The starting design is a 120-residue nanobody (VHH) directed at a type II toxin-antitoxin system RelE/ParE family toxin from Rhodobacterales. It has no reliably predicted position on the toxin, so no contacts can be assigned to it. All structures and changes in binding described here are computed, and none is measured.

Target sequence: MKVLLTATAEECLRAIWNHDRHYSETLADGFQRDIDRFMRDMIGDNPEIGHVWHAPRGIRRLIFRKRHNIFYVVRDGSAWILFIFDGRMDINQQIAEAGLDVETLIGRPDV

Starting nanobody sequence: EVQLVESGGGLVQAGGSLRLSCAASGFTIRHYIMYWYRQAPGKEREWVAAIFSVGLTQYADSVKGRFTISRDNSKNTVYLQMNSLKPEDTAVYYCNVFIFLSSGGFANYWGQGTQVTVSS

Predicted complex (target, then binder):
Amino acid sequence: MKVLLTATAEECLRAIWNHDRHYSETLADGFQRDIDRFMRDMIGDNPEIGHVWHAPRGIRRLIFRKRHNIFYVVRDGSAWILFIFDGRMDINQQIAEAGLDVETLIGRPDV
Amino acid sequence: EVQLVESGGGLVQAGGSLRLSCAASGFTIRHYIMYWYRQAPGKEREWVAAIFSVGLTQYADSVKGRFTISRDNSKNTVYLQMNSLKPEDTAVYYCNVFIFLSSGGFANYWGQGTQVTVSS
Repeated sequence: MKVLLTATAEECLRAIWNHDRHYSETLADGFQRDIDRFMRDMIGDNPEIGHVWHAPRGIRRLIFRKRHNIFYVVRDGSAWILFIFDGRMDINQQIAEAGLDVETLIGRPDV
Repeated sequence: EVQLVESGGGLVQAGGSLRLSCAASGFTIRHYIMYWYRQAPGKEREWVAAIFSVGLTQYADSVKGRFTISRDNSKNTVYLQMNSLKPEDTAVYYCNVFIFLSSGGFANYWGQGTQVTVSS
């Protein structure tokens, strides 16, 4: 199955890269390649691999290297990566307060 | 040109509150992640909070539940509400943005900082 990044997920990856580069640009670049491969292989090969995190919205969670939570949905034959966050966050409350919805996040890939 | 100007720092007793502001010019904050960092004397600068373009927020463990980052896109301003302040929160607080350049590469912009001092 095709794995696609939302603009928000790309923003998350840039934030992780910016944090990691202060320690090593080589490690920061390596992390980006490693997590990209992980998402494509694990989610692309088995879209149901992530634990159901929010059933009404169909959001699944998959953890990379015991630390980074990957949140995604399956829509229209593709797996859409919504967010990538360090540790556990209250994503449900933030989604409601920010007025975010899944269809808006995946429907705005570029303007 | 990009400029970030912090304000709202000061002296406060432990348990008190302060609200920091970061006025941005030369770009629109709407399209970028905005950060707060702090640096205590003799320590390295540390990340405090981030607010994403879509309004999602992240916090360092040491400030979760006490600090709230927010922004007002119409004023091009980012805020840090600091509650239940501790002496450990004493630092210079910096606003930061990381901008990818159309020429390739990136630019990291910092404000001059605002001092926060929490007395015991």

Residues are numbered sequentially along each chain, without an antibody numbering scheme. Every swap is in the nanobody, and each variant is built on and compared with the template, the best design up to that point.

## Variant 1: Y35R

Y35R is predicted to impair binding. The swap replaces an aromatic residue at the end of CDR1 with a long, positively charged one. Neither the template nor the variant has a dependable placement on the toxin, so the loss cannot be traced to a contact.

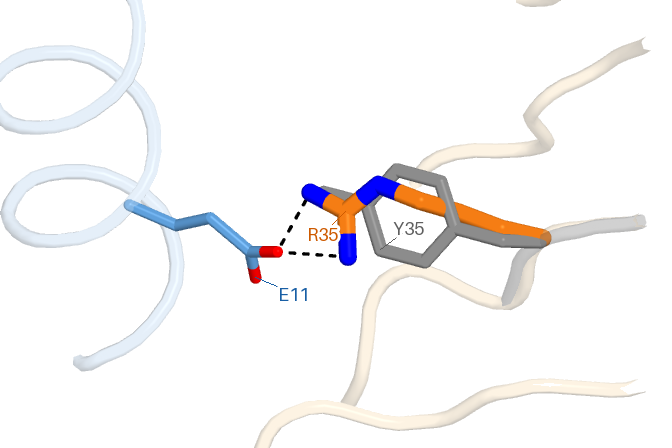
Y35R near target E11, with the old binder laid onto the new pose; in the close-ups, the old side chain is gray, the new one orange and target residues blue. Throughout, dashed lines are the polar contacts of just the one model drawn; the text counts only contacts that most of the models share.

## Variant 2: S53K

With S53K, predicted binding is weaker. Lysine adds length and positive charge at a CDR2 position that held a small hydroxyl side chain. The binding mode stays uncertain, leaving no evidence that the new charge finds a partner.

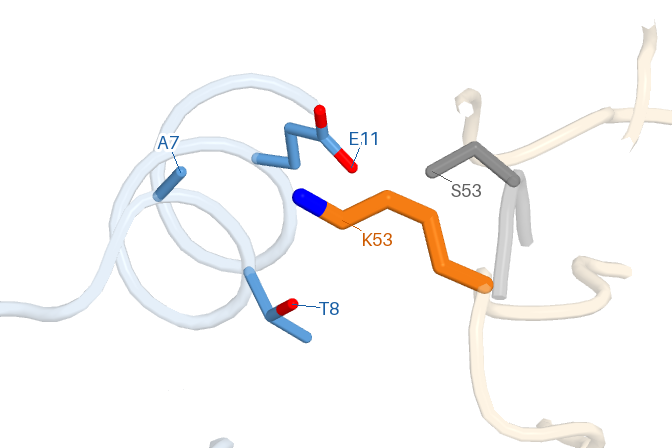
S53K with target A7, T8 and E11.

## Variant 3: S53Y/F98D

The pair S53Y/F98D is predicted to be deleterious. CDR2 gains a bulky ring, while CDR3 trades one for a short acidic side chain. The complex remains poorly defined, and either swap could be responsible.

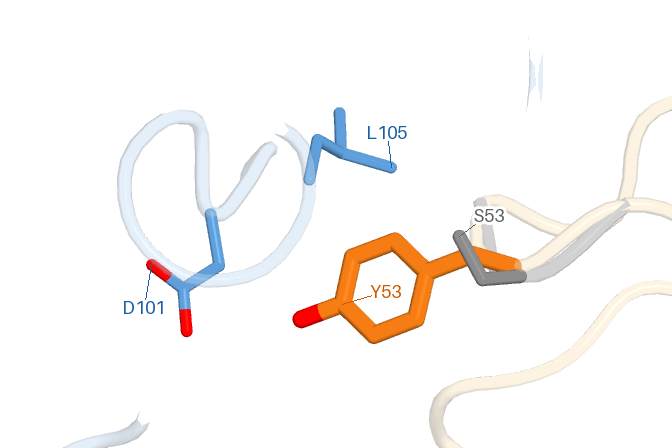
S53Y with target D101 and L105, the old binder laid onto the new pose.

## Variant 4: F52V/T57N

F52V/T57N weakens predicted binding. Both swaps lie in CDR2, where valine offers less hydrophobic surface than phenylalanine and asparagine puts an amide in place of the threonine hydroxyl. No settled interface emerges to show which matters.

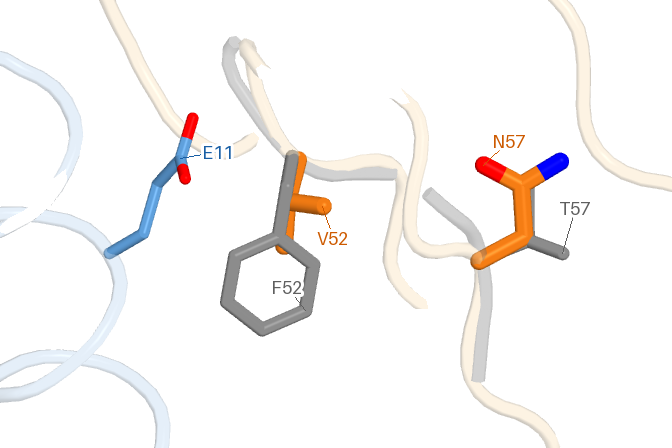
F52V/T57N with target E11, the old binder laid onto the new pose.

## Variant 5: V54A/T57I

Predicted binding also falls with V54A/T57I. These CDR2 swaps trim one hydrophobic side chain and remove the hydrogen-bonding group of another. Because the nanobody still lacks a clear site, contacts offer no explanation.

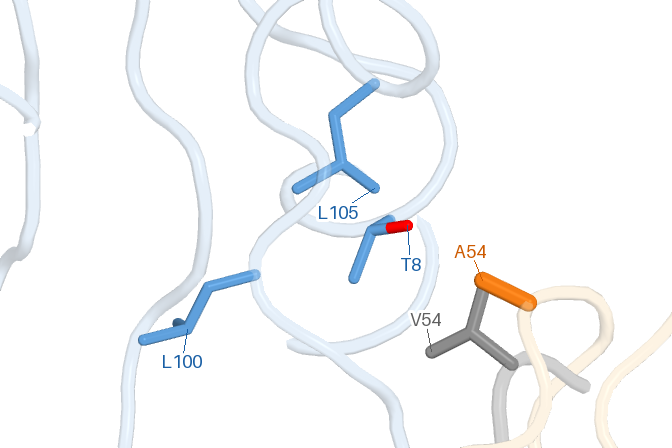
V54A with target T8, L100 and L105.

## Variant 6: Y32F/Y35L

Y32F/Y35L is predicted to bind more weakly than the template. CDR1 loses both tyrosine hydroxyls, along with the ring at position 35. The more hydrophobic loop does not yield a well-defined complex.

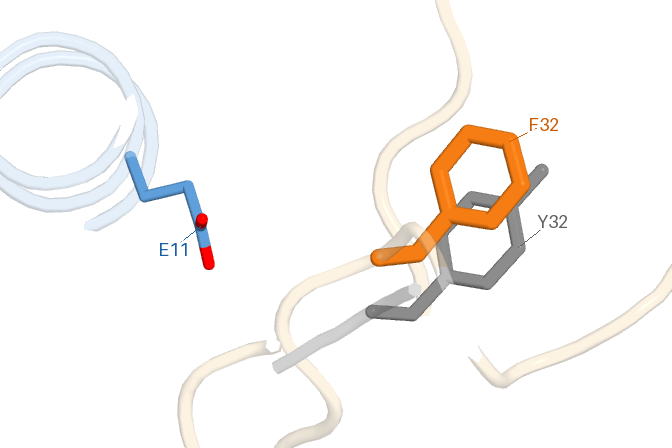
Y32F with target E11.

## Variant 7: I33V/L56P

The combination I33V/L56P is predicted to impair binding. Valine shortens a CDR1 side chain by one carbon, and proline restricts the CDR2 backbone and removes an amide hydrogen. With the placement unresolved, neither change can be tied to the result.

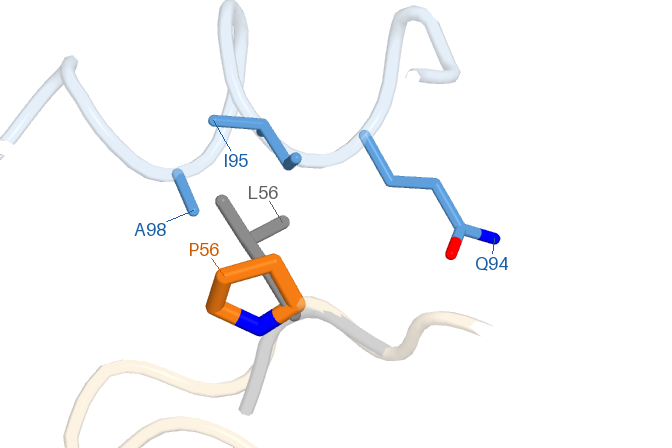
L56P with target Q94, I95 and A98, the old binder laid onto the new pose.

## Variant 8: L56P/F106G

For L56P/F106G, predicted binding is weaker. The same CDR2 proline is now paired with the loss of an entire aromatic side chain from CDR3, and the orientation is again uncertain. Proline has fared poorly in both combinations, but has not been tested alone.

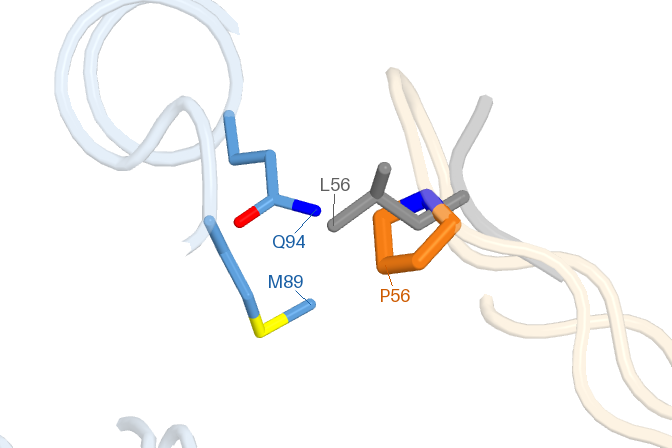
L56P with target M89 and Q94, the old binder laid onto the new pose.

## Variant 9: F98W/F106I

F98W/F106I is predicted to be deleterious. Within CDR3, one ring grows into an indole and another gives way to a branched aliphatic side chain. Both positions stay largely hydrophobic, and there is no trustworthy interface from which to read the cause.

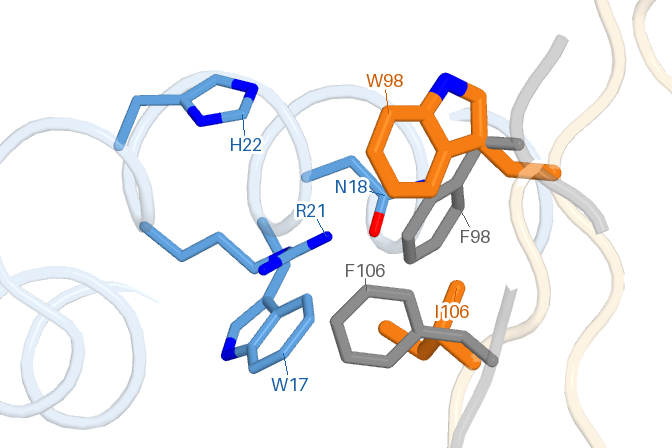
F98W/F106I with target W17, N18, R21 and H22.

## Variant 10: L56I/T57D

L56I/T57D lowers predicted binding. In CDR2, the first swap moves a side-chain branch closer to the backbone and the second adds a negative charge. The mode of binding is still undetermined, and the conservative swap cannot be judged apart from its neighbour.

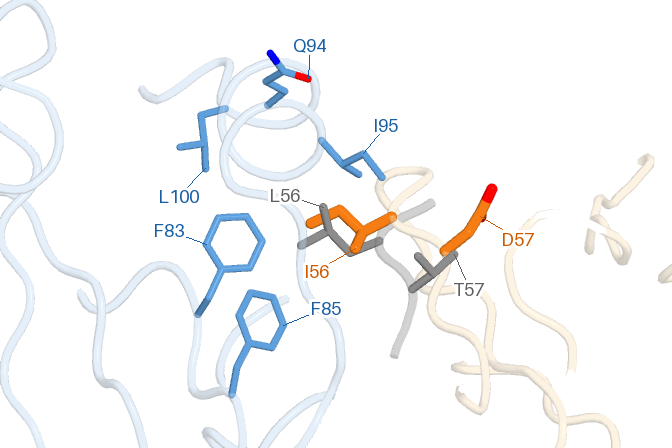
L56I/T57D with target F83, F85, Q94, I95 and L100.

## Variant 11: Y35M

Y35M on its own is predicted to impair binding, and it leaves the nanobody without a firm placement. Arginine and methionine have each done worse than tyrosine at this CDR1 position, as has leucine in a pair. This suggests that the ring, its hydroxyl or both are useful. The starting design remains the template.

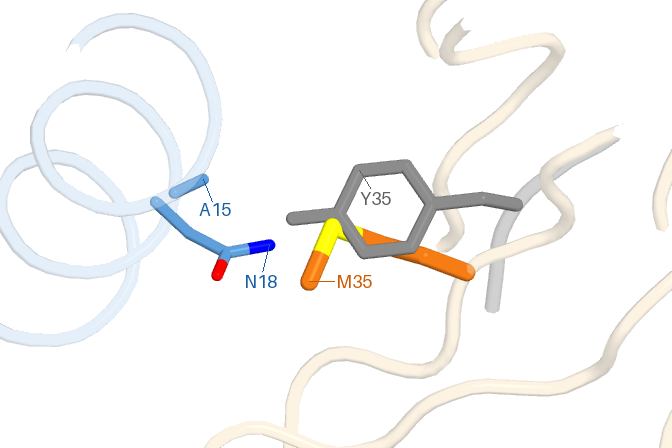
Y35M with target A15 and N18.

## Variant 12: Y32N/F52Y

Y32N/F52Y is predicted to be beneficial, and the nanobody now adopts a well-defined position. In CDR2, Y52 rests against target C12, in a helix, and target F85, in a strand. In CDR1, N32 only grazes target E11.

A tyrosine ring suits the nonpolar surface of cysteine and phenylalanine, although the original F52 also had a ring, and no hydrogen bond is seen for the added hydroxyl. Removing bulk at position 32 might instead let the loops approach more closely. The gain belongs to the pair, and both swaps enter the template.

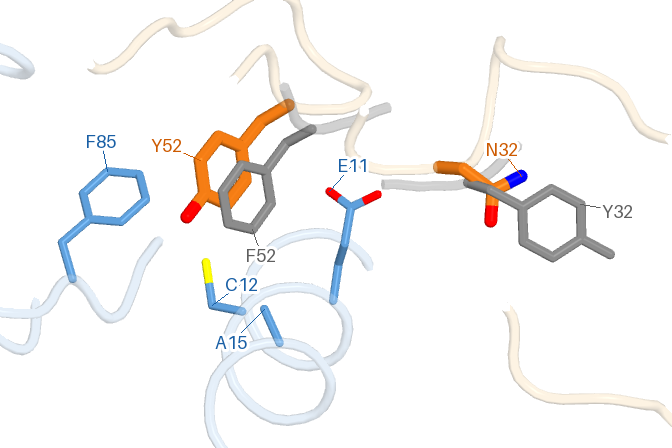
Y32N/F52Y with target E11, C12, A15 and F85.

## Variant 13: I33F/L56N

With I33F/L56N, predicted binding is much weaker. In the template, I33 of CDR1 lies against target E11 and hydrogen-bonds to it through the backbone, while L56 of CDR2 contacts target F83, Q94 and I95. The variant loses this defined arrangement.

Phenylalanine may be too large for the space beside the target helix, and polar asparagine is probably a poor match for the hydrophobic surface of target F83 and I95. Either could account for the loss, and neither is kept.

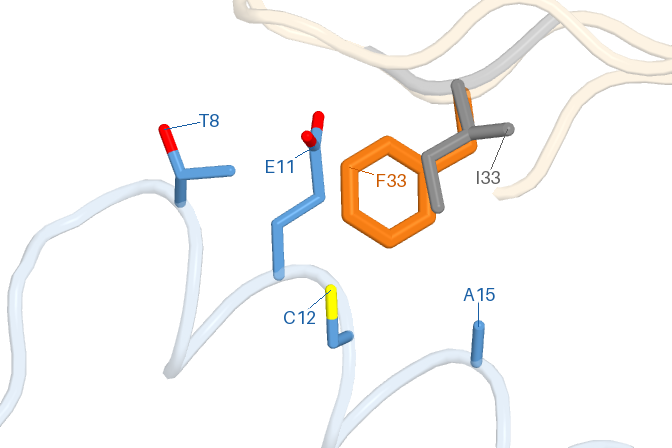
I33F with target T8, E11, C12 and A15, the variant laid onto the earlier design's pose.

## Variant 14: V54F/L56I

V54F/L56I is predicted to improve binding greatly. In the template, V54 of CDR2 touches target T8 and L105. F54 keeps target T8, gives up L105 and reaches E11, F83 and F85. Nearby, I56 retains the contact that leucine made with target Q94, but meets F85 in place of F83 and I95. The unchanged F98 in CDR3 also gains a contact with target R21.

The new ring spans the target's helix and strand residues, and plausibly covers their nonpolar surface better than valine can, while isoleucine keeps the adjacent position hydrophobic. Neither swap is tested alone, and L56I was part of a weaker variant on the starting design, so the credit cannot be divided. Both are carried forward.

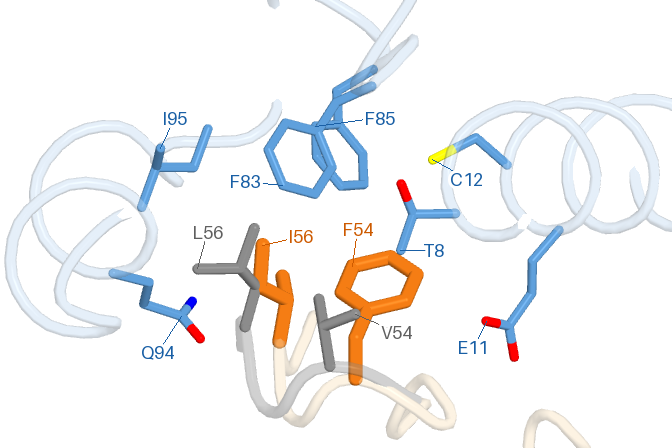
V54F/L56I with target T8, E11, C12, F83, F85, Q94 and I95.

## Variant 15: S53N

The single swap S53N is predicted to be strongly deleterious. In the template, S53 of CDR2 hydrogen-bonds to target E11 through both backbone and side chain. With asparagine, the nanobody can no longer be placed reliably.

Asparagine can also donate hydrogen bonds, so polarity alone appears insufficient. The short serine probably holds its hydroxyl and backbone at a suitable distance from the glutamate, leaving little room for anything larger. The earlier losses with S53K and the pair containing S53Y are consistent with this reading. Serine stays.

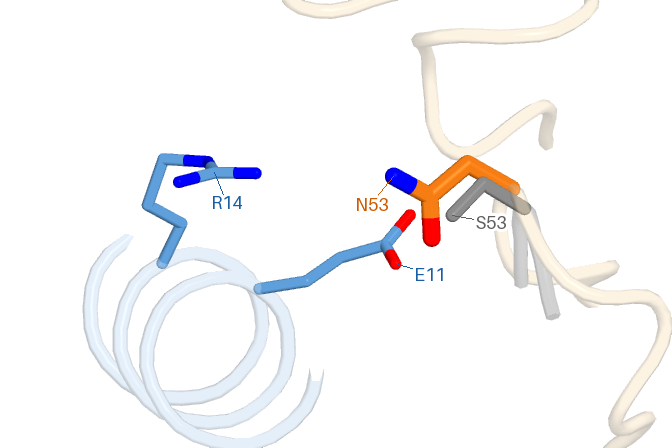
S53N with target E11 and R14, the variant laid onto the earlier design's pose.

## Variant 16: G55I/F98W

Predicted binding drops sharply with G55I/F98W. At position 55 in CDR2, glycine and isoleucine alike make only marginal contact with target Q94. In CDR3, W98 preserves the contacts of F98 with target W17, N18 and R21, and adds a hydrogen bond to N18.

These contacts do not explain the loss. Glycine may allow a loop conformation that a branched residue strains, or the indole may fit less well than its contacts imply; F98W also appeared in an earlier weaker pair. An added hydrogen bond evidently does not guarantee a better prediction, and the template is unchanged.

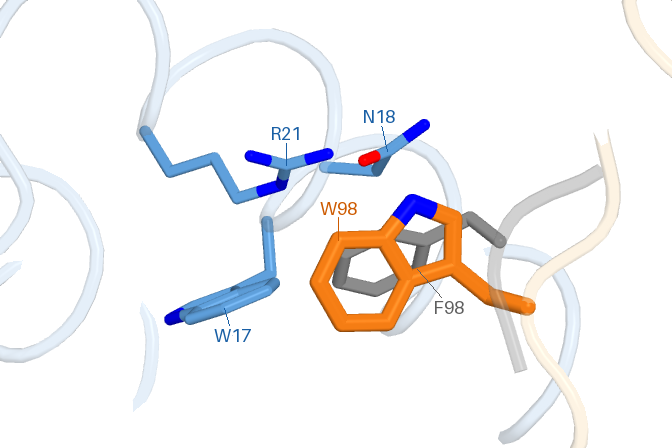
F98W with target W17, N18 and R21.

## Variant 17: F106Y

F106Y gives stronger predicted binding. This CDR3 position lies against target W17 both before and after the swap, so the aromatic pairing is preserved. The added hydroxyl may suit a partly exposed edge of the interface, but no new contact accounts for the gain. Glycine and isoleucine here, each tried within a pair, belonged to weaker variants, which is compatible with a preference for a ring. The swap is retained.

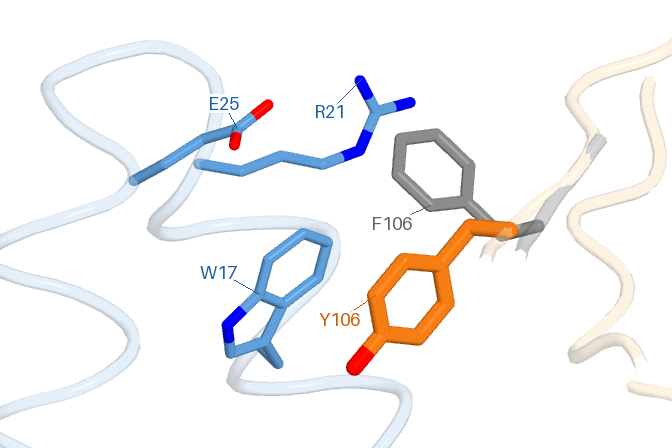
F106Y with target W17, R21 and E25.

## The resulting design

Variant 17 is the best design overall and carries Y32N/F52Y/V54F/L56I/F106Y. Its predicted binding is much stronger than that of the starting design, and its interface is modelled with confidence.

Final nanobody sequence: EVQLVESGGGLVQAGGSLRLSCAASGFTIRHNIMYWYRQAPGKEREWVAAIYSFGITQYADSVKGRFTISRDNSKNTVYLQMNSLKPEDTAVYYCNVFIFLSSGGYANYWGQGTQVTVSS

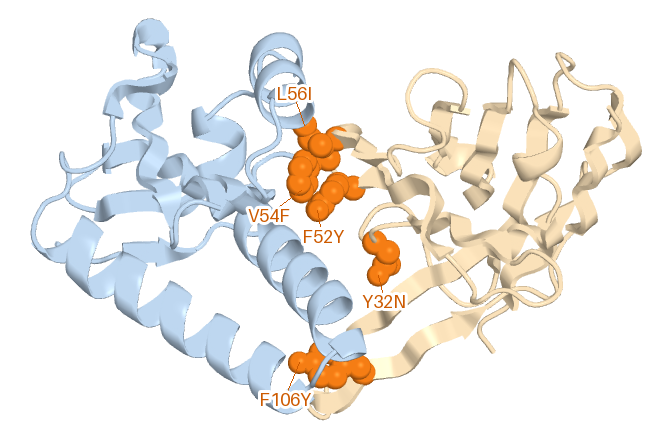
The whole final complex, with the target pale blue, the binder pale orange and the side chains that differ from the start as orange spheres.

## What the predictions favor on this target

The modelled site combines a helical face running from target T8 to H22, the strand residues F83 and F85, and a second helical segment containing Q94 and I95. The predictions favor aromatic and hydrophobic CDR2 side chains where these elements meet. Nanobody Y52 covers target E11, C12, A15 and F85, and nanobody F54 covers target T8, E11, F83 and F85. Nanobody I56 lies against target F85, Q94 and I95.

Polar contacts accompany this packing. Nanobody S53 hydrogen-bonds to target E11 and is the clearest case for a small hydroxyl side chain. Nanobody T57 bonds to target Q94 through backbone and side chain. In CDR1, Y35 bonds to target N18, and the aliphatic I33 sits against target E11 and A15.

In CDR3, the predictions favor rings along the helix, with F98 against target W17, N18 and R21, and Y106 against target W17, where tyrosine outperforms phenylalanine. Nanobody F100, which was never varied, contacts target R14.

The clearest changes to avoid in the nanobody are enlarging S53 and replacing Y35, both of which weaken predicted binding as single swaps. On the less direct evidence of pairs, the predictions also disfavor a ring at position 33, proline or asparagine at 56, replacement of G55 or T57, tryptophan or aspartate at 98, and loss of the ring at 52 or 106.